# Side-chain replacements in a minibinder against thermonuclease

The target was thermonuclease from Staphylococcus aureus.

Target sequence: SQTDNGVNRSGSEDPTVYSATSTKKLHKEPATLIKAIDGDTVKLMYKGQPMTFRLLLVDTPETKHPKKGVEKYGPEASAFTKKMVENANKIEVEFDKGQRTDKYGRGLAYIYADGKMVNEALVRQGLAKVAYVYKPNNTHEQLLRKSEAQAKKEKLNIWSEDNADSGQ

Starting binder sequence: MLFRGYSREEKENIVRAFSDVREDGPNPRIVRRLLKAFFSPEIVARIERRFGSAEELATKEGLRKFIEEVRR

A model of the two together, with the target as the first chain:
Amino acid sequence: SQTDNGVNRSGSEDPTVYSATSTKKLHKEPATLIKAIDGDTVKLMYKGQPMTFRLLLVDTPETKHPKKGVEKYGPEASAFTKKMVENANKIEVEFDKGQRTDKYGRGLAYIYADGKMVNEALVRQGLAKVAYVYKPNNTHEQLLRKSEAQAKKEKLNIWSEDNADSGQ
Amino acid sequence: MLFRGYSREEKENIVRAFSDVREDGPNPRIVRRLLKAFFSPEIVARIERRFGSAEELATKEGLRKFIEEVRR
Repeated sequence: SQTDNGVNRSGSEDPTVYSATSTKKLHKEPATLIKAIDGDTVKLMYKGQPMTFRLLLVDTPETKHPKKGVEKYGPEASAFTKKMVENANKIEVEFDKGQRTDKYGRGLAYIYADGKMVNEALVRQGLAKVAYVYKPNNTHEQLLRKSEAQAKKEKLNIWSEDNADSGQ
Repeated sequence: MLFRGYSREEKENIVRAFSDVREDGPNPRIVRRLLKAFFSPEIVARIERRFGSAEELATKEGLRKFIEEVRR
């Protein structure tokens, strides 16, 4: 295309790619739980392949970090995610518009348990912070920030201490 | 035998998934769902006749025996 400020770079931007991206809606795809690893990390069987998934746009306190050890609310976040995905009859993954895997080979997705987004549920309970927001993998950012604001207002878990929302 | 129609890659994926389930603490719901995800209903029925229901299979020993059979 020839049309805009991106014209200096537009030779690398295929119009078909932009059309597909601009009209493309996110899709939920089936997956099957293998195990919960941490609050923001689960292992699923996806299209016949065991694969570790990292929840997009959220950061839970760590329970298994080699250097950080166990952080406050890490066990609670881990237990919440585990309970939610283990009790679900249906697990789905929803990739965003950007890269689908990180450099460690983990799938980057919003994950749904019986139609409820685990990413959002963690944030809404004050068991995760909105984090790692990198365009174009940011489709649900505003939904998550709204849930985070409510968790802060209610002083849930991570937000129950005085300095929880300073610097945000 | 039971898994003769599966490629080496398919068998490796099955072993990896069920080994993770075994190590994490077997849960019959997870086992049942993984069986249905990996296998046709006919193969699931044969697995259950050989290794027991998902409740019986979802033990460390049950999954160990199952994984050994997949590896053959």

All structures and effects on binding described here were computed, not measured.

## Helix 2 near target Thr32

The first trial changed binder arginine 33 to asparagine, which was predicted to improve binding greatly. Arg33 had rested against target Asn89 and hydrogen-bonded to its backbone and side chain, whereas Asn33 only grazed target Thr32. The contacts did not explain the gain. This variant became the template, the best design so far and the basis for further replacements.

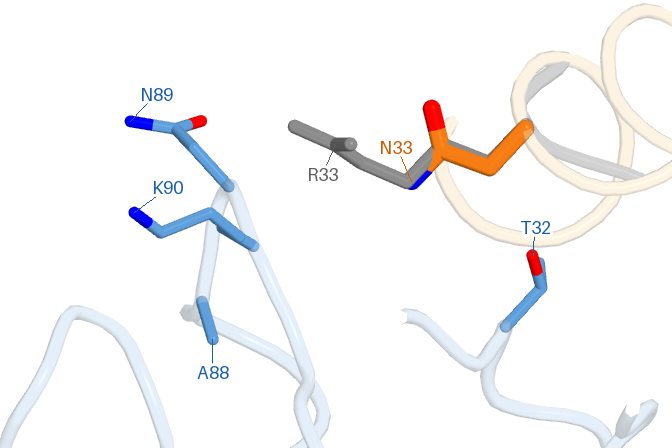
Arginine 33 to asparagine near target Thr32, Ala88, Asn89 and Lys90, with the old side chain gray, the new one orange and target residues blue. The close-ups each come from a single predicted structure, whose polar contacts are dashed; the discussion ignores those that don't recur across predictions.

Trial 2 changed alanine 37 to serine, and the modelled hold on the target loosened. Ala37 had packed against target Thr32; serine kept that contact and added a hydrogen bond to it. A hydroxyl must shed water to enter an interface, and the new bond may not have repaid that cost. Alanine stayed.

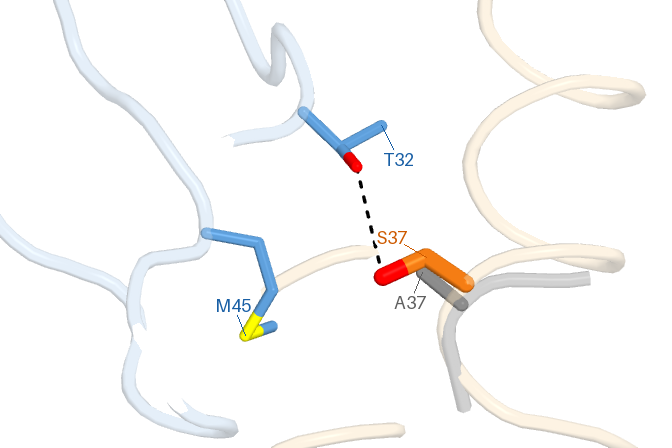
Alanine 37 to serine, beside target Thr32 and Met45.

## Both helices, around target Ile34, Lys43 and Met45

In trial 3, methionine 1 to glycine together with arginine 16 to glutamate looked like an improvement in the prediction. Position 1, in a loop, had no lasting target contact before or after. Glu16 lay against target Pro50, as arginine had, and added a salt bridge to target Lys43. The charges were complementary, but the paired trial could not assign credit. Both replacements entered the template.

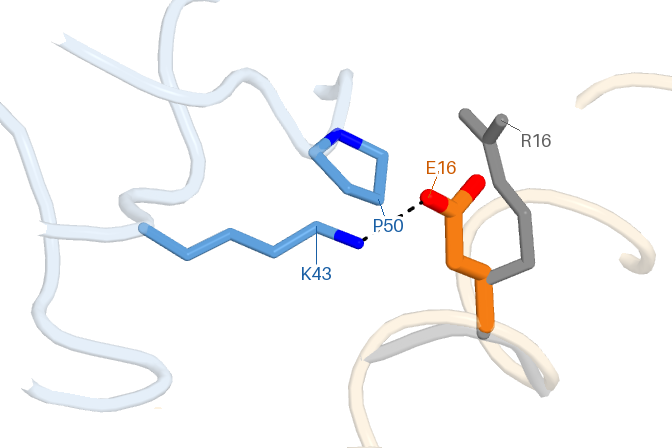
Arginine 16 to glutamate, beside target Lys43 and Pro50.

When trial 4 combined glutamate 16 to arginine with isoleucine 30 to arginine, predicted binding fell sharply. Position 16 lost its salt bridge and packing, and now presented a positive charge to target Lys43. Ile30 had packed against target Leu33 and Ile34, whereas Arg30 sat near the like charges of target Lys35 and Lys82.

The binder also shifted. Its Glu9 and Asn13 lost contacts at target Gly48 and Gln49, while its Asp24 and Arg29 gained salt bridges to target Lys35 and Glu86, respectively. Repulsion and lost hydrophobic packing were plausible causes of the decline, and the pair was discarded.

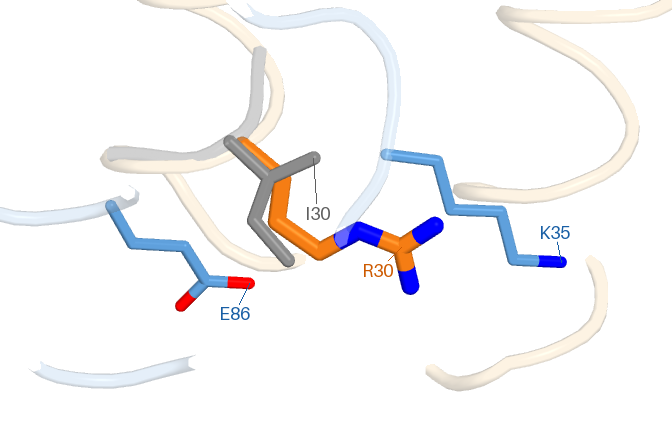
Isoleucine 30 to arginine near target Lys35 and Glu86, with the old binder superimposed on the new pose.

For phenylalanine 38 to leucine, in trial 5, affinity was estimated to be slightly higher than the template's. Both side chains packed from helix 2 against target Met45. The smaller leucine may have fitted that flexible, nonpolar partner a little better than the rigid ring, and it was carried forward.

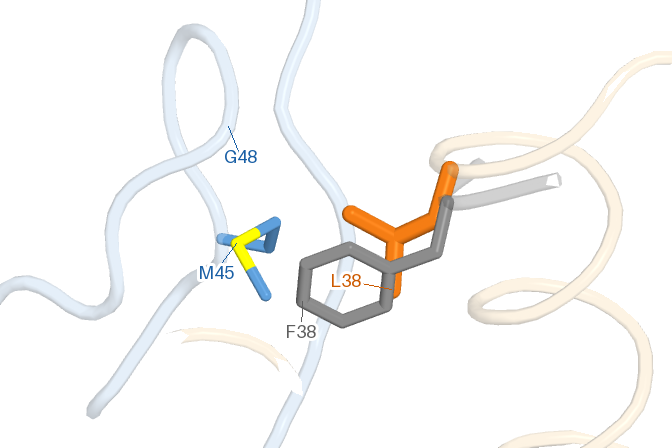
Phenylalanine 38 to leucine, beside target Met45 and Gly48.

Trial 6 introduced glutamate 16 to arginine alone, and the computed verdict was essentially no change. Arginine still touched target Pro50, but a like-charge approach replaced the salt bridge to target Lys43, and binder Asn13 and Asp20 lost some packing. The bridge therefore seemed dispensable, which cast doubt on its role in trial 3 and pointed to Arg30 as the main liability in trial 4. The template kept Glu16.

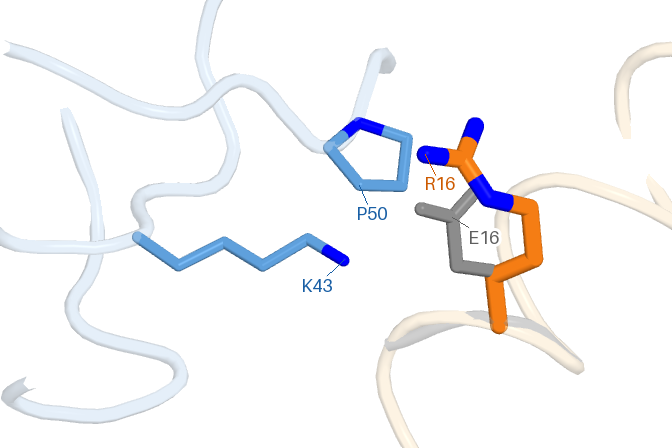
Glutamate 16 to arginine, beside target Lys43 and Pro50.

Introduced together in trial 7, aspartate 20 to tyrosine and leucine 34 to histidine were predicted to impair binding severely. Asp20 had formed salt bridges with target Lys35 and Lys43; tyrosine retained only the packing against target Ile34 and Lys35. Binder Leu34 had covered target Thr32, Ile34 and Met45. Histidine lost the methionine contact while adding hydrogen bonds to target Thr32 and the backbone of target Leu33.

Among other adjustments, binder Ala17 left target Ile34, and binder Arg22 approached the like charge of target Lys82. The new hydrogen bonds apparently could not offset the lost charge pairing and nonpolar contact, although neither replacement could be blamed individually. Both were dropped.

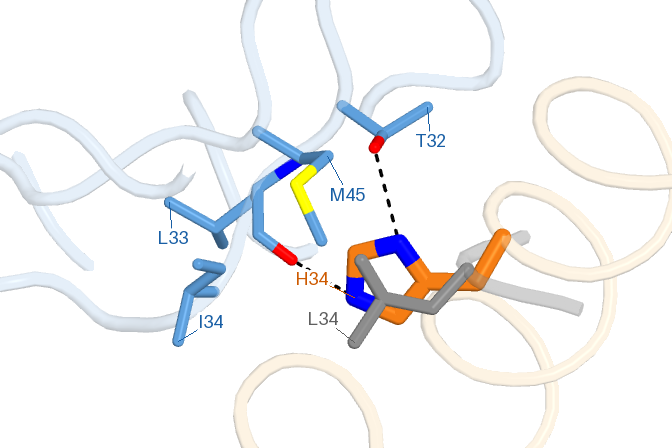
Leucine 34 to histidine, among target Thr32, Leu33, Ile34 and Met45.

## Helix 1 at target Gly48

Trial 8 changed asparagine 13 to threonine, and the predicted grip weakened. Asn13 had hydrogen-bonded to the backbone of target Gly48 and lain against target Gln49 and Pro50. Threonine touched target Met45 and Pro50 but made no such bond, probably because its short, branched side chain lacked the amide's reach. Asn13 was retained.

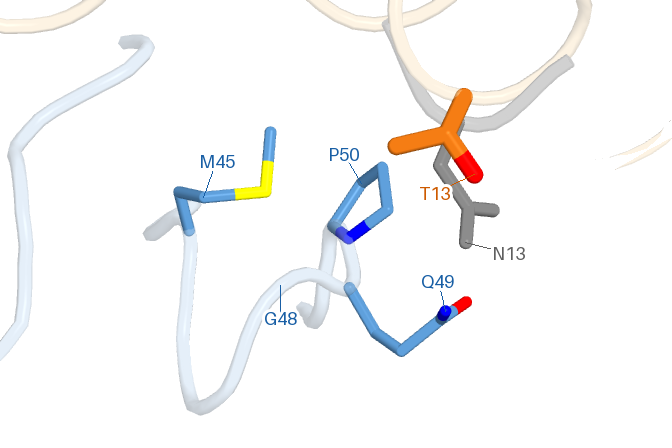
Asparagine 13 to threonine, beside target Met45, Gly48, Gln49 and Pro50.

## Helix 2 along target Glu86 to Asn89

In trial 9, arginine 29 to glutamine looked neutral in the model. Arg29 had hydrogen-bonded to target Asn89 and to the backbone of target Asn87 and Ala88. Glutamine made no persistent contact, and binder Asp24 also lost its salt bridge to target Lys82. These polar interactions seemed to add little, perhaps because water could satisfy the same groups. The template was unchanged.

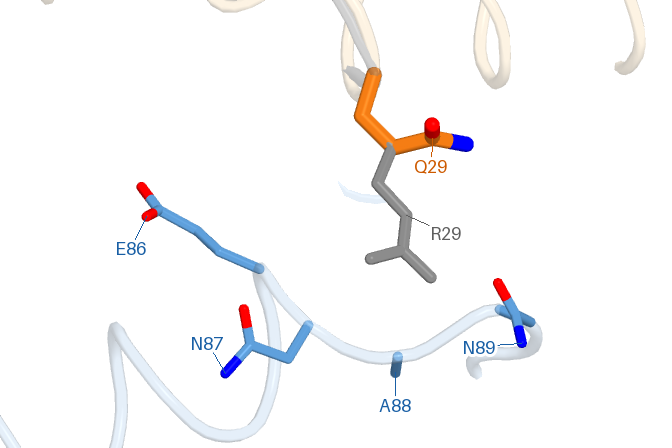
Arginine 29 to glutamine, facing target Glu86, Asn87, Ala88 and Asn89.

With glutamate 16 to serine and arginine 29 to leucine, in trial 10, expected binding stayed about level. Ser16 merely brushed target Lys43 and Pro50, and Leu29 only skimmed target Glu86 to Asn89. The former salt bridge and hydrogen bonds were gone, as was some packing by binder Asn13 and Asp20. This agreed with the tolerance each position had shown alone. Neither replacement was kept.

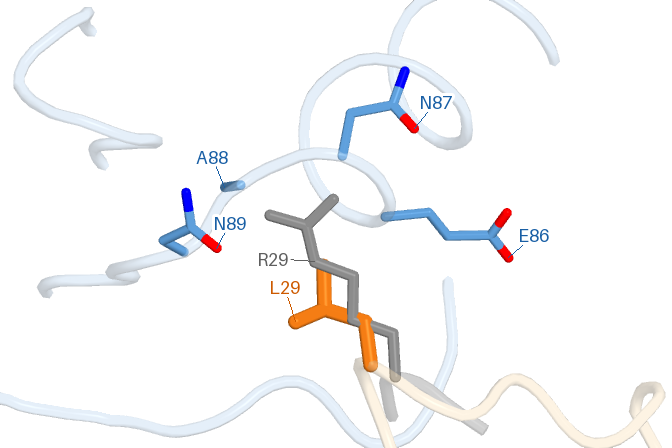
Arginine 29 to leucine, facing target Glu86, Asn87, Ala88 and Asn89.

The estimated affinity for asparagine 33 to glutamate, in trial 11, was close to the template's. Asn33 had lightly touched target Thr32 and Ala88, and glutamate just reached Thr32, probably too marginal a contact for its charge to matter. Binder Arg29 gained a hydrogen bond to the backbone of target Glu86, while binder Asp24 lost its bridge to target Lys82. Asn33 stayed.

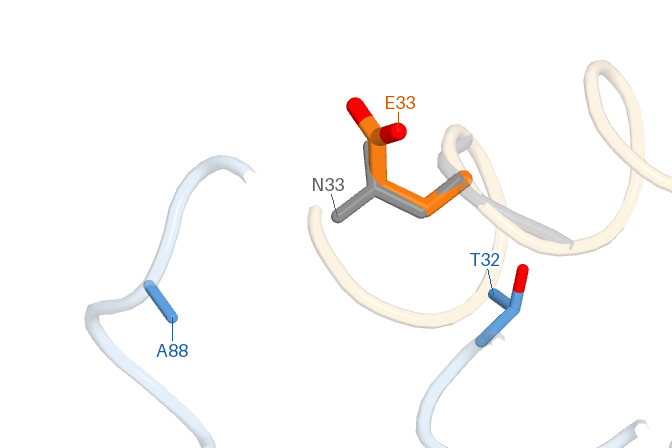
Asparagine 33 to glutamate, near target Thr32 and Ala88.

Trial 12 paired arginine 29 to histidine with asparagine 33 to histidine, and the prediction was no appreciable change. His29 hydrogen-bonded to the backbone of target Glu86 and Ala88 in place of arginine's network, and His33 settled against target Asn89. One set of polar contacts seemed about as useful here as another, so the template stood.

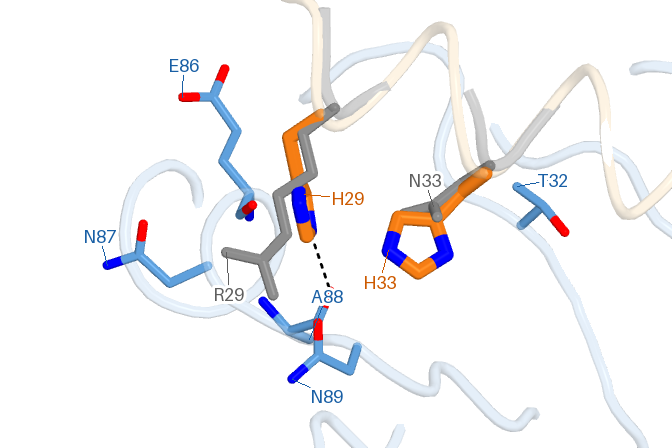
Arginine 29 to histidine and asparagine 33 to histidine, near target Thr32 and Glu86 to Asn89.

## The polar flanks and positions beyond them

In trial 13, aspartate 24 to alanine had little effect on computed binding. Asp24, on helix 1, had bridged to target Lys82 but also lay near the negative charge of target Glu86. Alanine preserved the packing against target Lys35 while removing both attraction and repulsion, which may have roughly cancelled. It was not adopted.

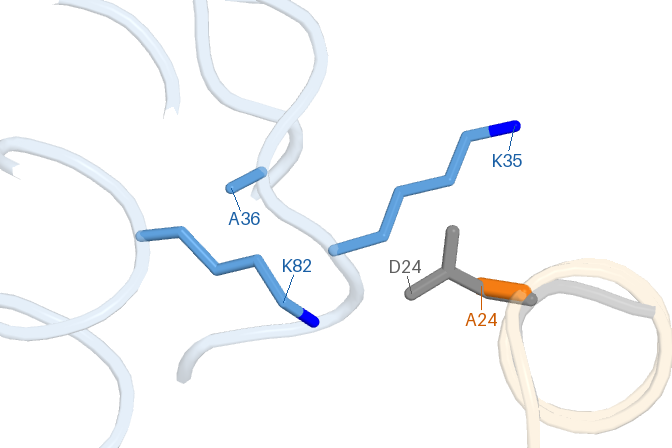
Aspartate 24 to alanine, beside target Lys35, Ala36 and Lys82.

Trial 14 changed alanine 54 to proline, leaving the modelled hold neither tighter nor looser. Proline restricts the backbone, but this loop position had no stable target contact with either residue. Binder Arg29 gained a hydrogen bond to the backbone of target Glu86 without evident benefit, and Ala54 remained.

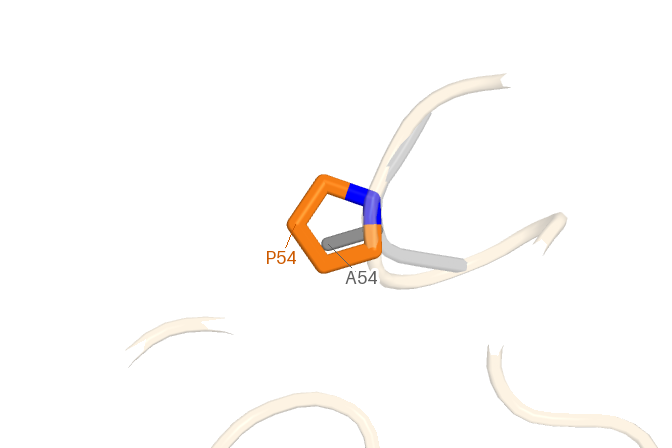
Alanine 54 to proline, with no target residue close enough to show.

Glutamate 68 to alanine, in trial 15, came out about even in the prediction. Neither side chain engaged the target from helix 4, and the loss of packing between binder Asn13 and target Gln49 carried no apparent cost. The template kept Glu68.

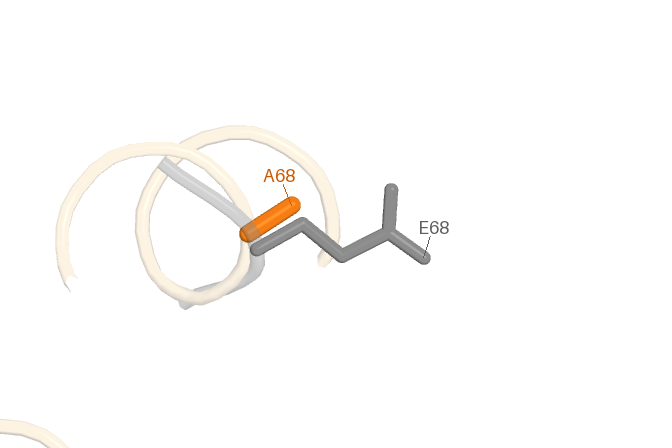
Glutamate 68 to alanine, with no target residue near enough to draw.

When trial 16 combined asparagine 13 to isoleucine with asparagine 27 to arginine, predicted binding dipped slightly. Like threonine before it, Ile13 lay against target Met45 and Pro50 and gave up the bond to the target Gly48 backbone. Loop residue 27 went from a glancing contact with target Glu86 to a salt bridge, while binder Asp20 lost its packing against target Lys43. The new bridge may have softened a loss at position 13, but it was never tested alone. The pair was set aside.

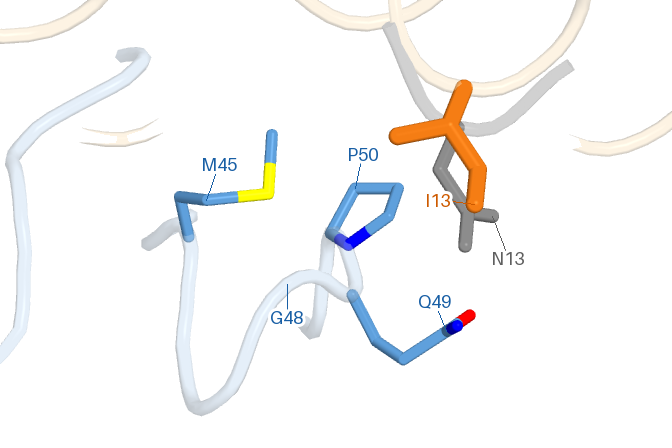
Asparagine 13 to isoleucine, beside target Met45, Gly48, Gln49 and Pro50.

For aspartate 24 to tyrosine, in trial 17, estimated affinity was similar to the template's. Tyrosine still leaned on target Lys35 and exchanged the salt bridge for hydrogen bonds to target Lys82, Glu86 and the Ala36 backbone. Binder Arg29 lost its bond to target Asn89. Since aspartate, alanine and tyrosine fared alike, position 24 appeared permissive, and Asp24 stayed.

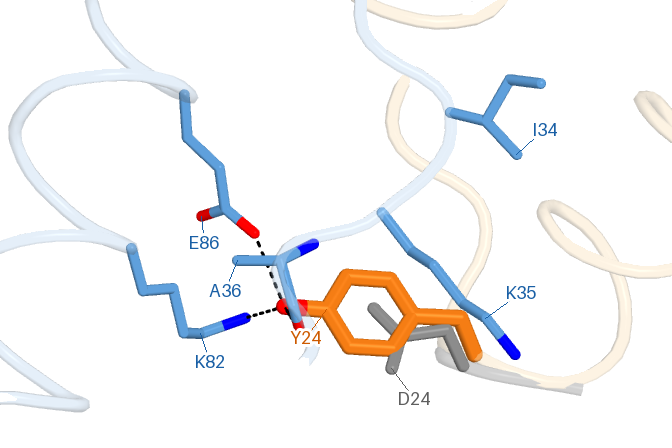
Aspartate 24 to tyrosine, among target Ile34, Lys35, Ala36, Lys82 and Glu86.

## The interface as a whole

The best design was the template established in trial 5, predicted to bind far better than the starting binder. It carried methionine 1 to glycine, arginine 16 to glutamate, arginine 33 to asparagine and phenylalanine 38 to leucine.

Final binder sequence: GLFRGYSREEKENIVEAFSDVREDGPNPRIVRNLLKALFSPEIVARIERRFGSAEELATKEGLRKFIEEVRR

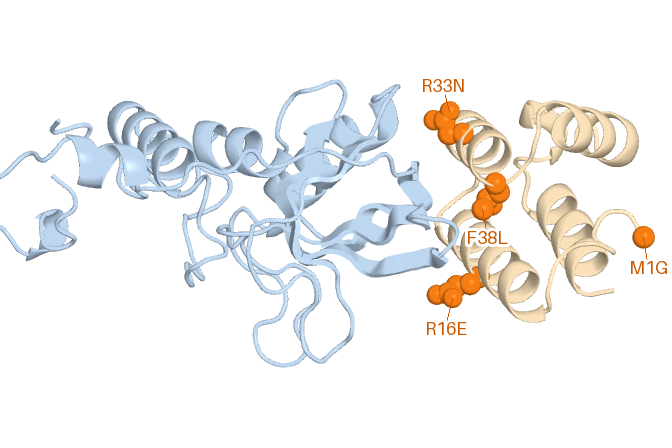
The final complex, with the target pale blue, the binder pale orange and side chains that differ from the start as orange spheres.

The predictions favored a nonpolar binder face over the target strands bearing Thr32, Leu33, Ile34 and Met45. That meant a small alanine at 37, leucine by a narrow margin at 38 and, judging from paired replacements, aliphatic residues at 30 and 34. Binder Ala17 and Val21 also covered target Ile34 but were never varied. Beside this face, the predictions favored Asn13, whose amide reached the target Gly48 backbone, and possibly an acidic residue at 20 to meet target Lys35 and Lys43.

Binder positions 16, 24 and 29 accepted varied chemistry, and position 33 accepted asparagine, glutamate or histidine. The choices to avoid, on these predictions, were arginine at 33 and probably at 30, serine at 37, branched substitutes for Asn13, and Tyr20 combined with His34. Preserving the nonpolar face appeared to matter more than adding hydrogen bonds or salt bridges around it.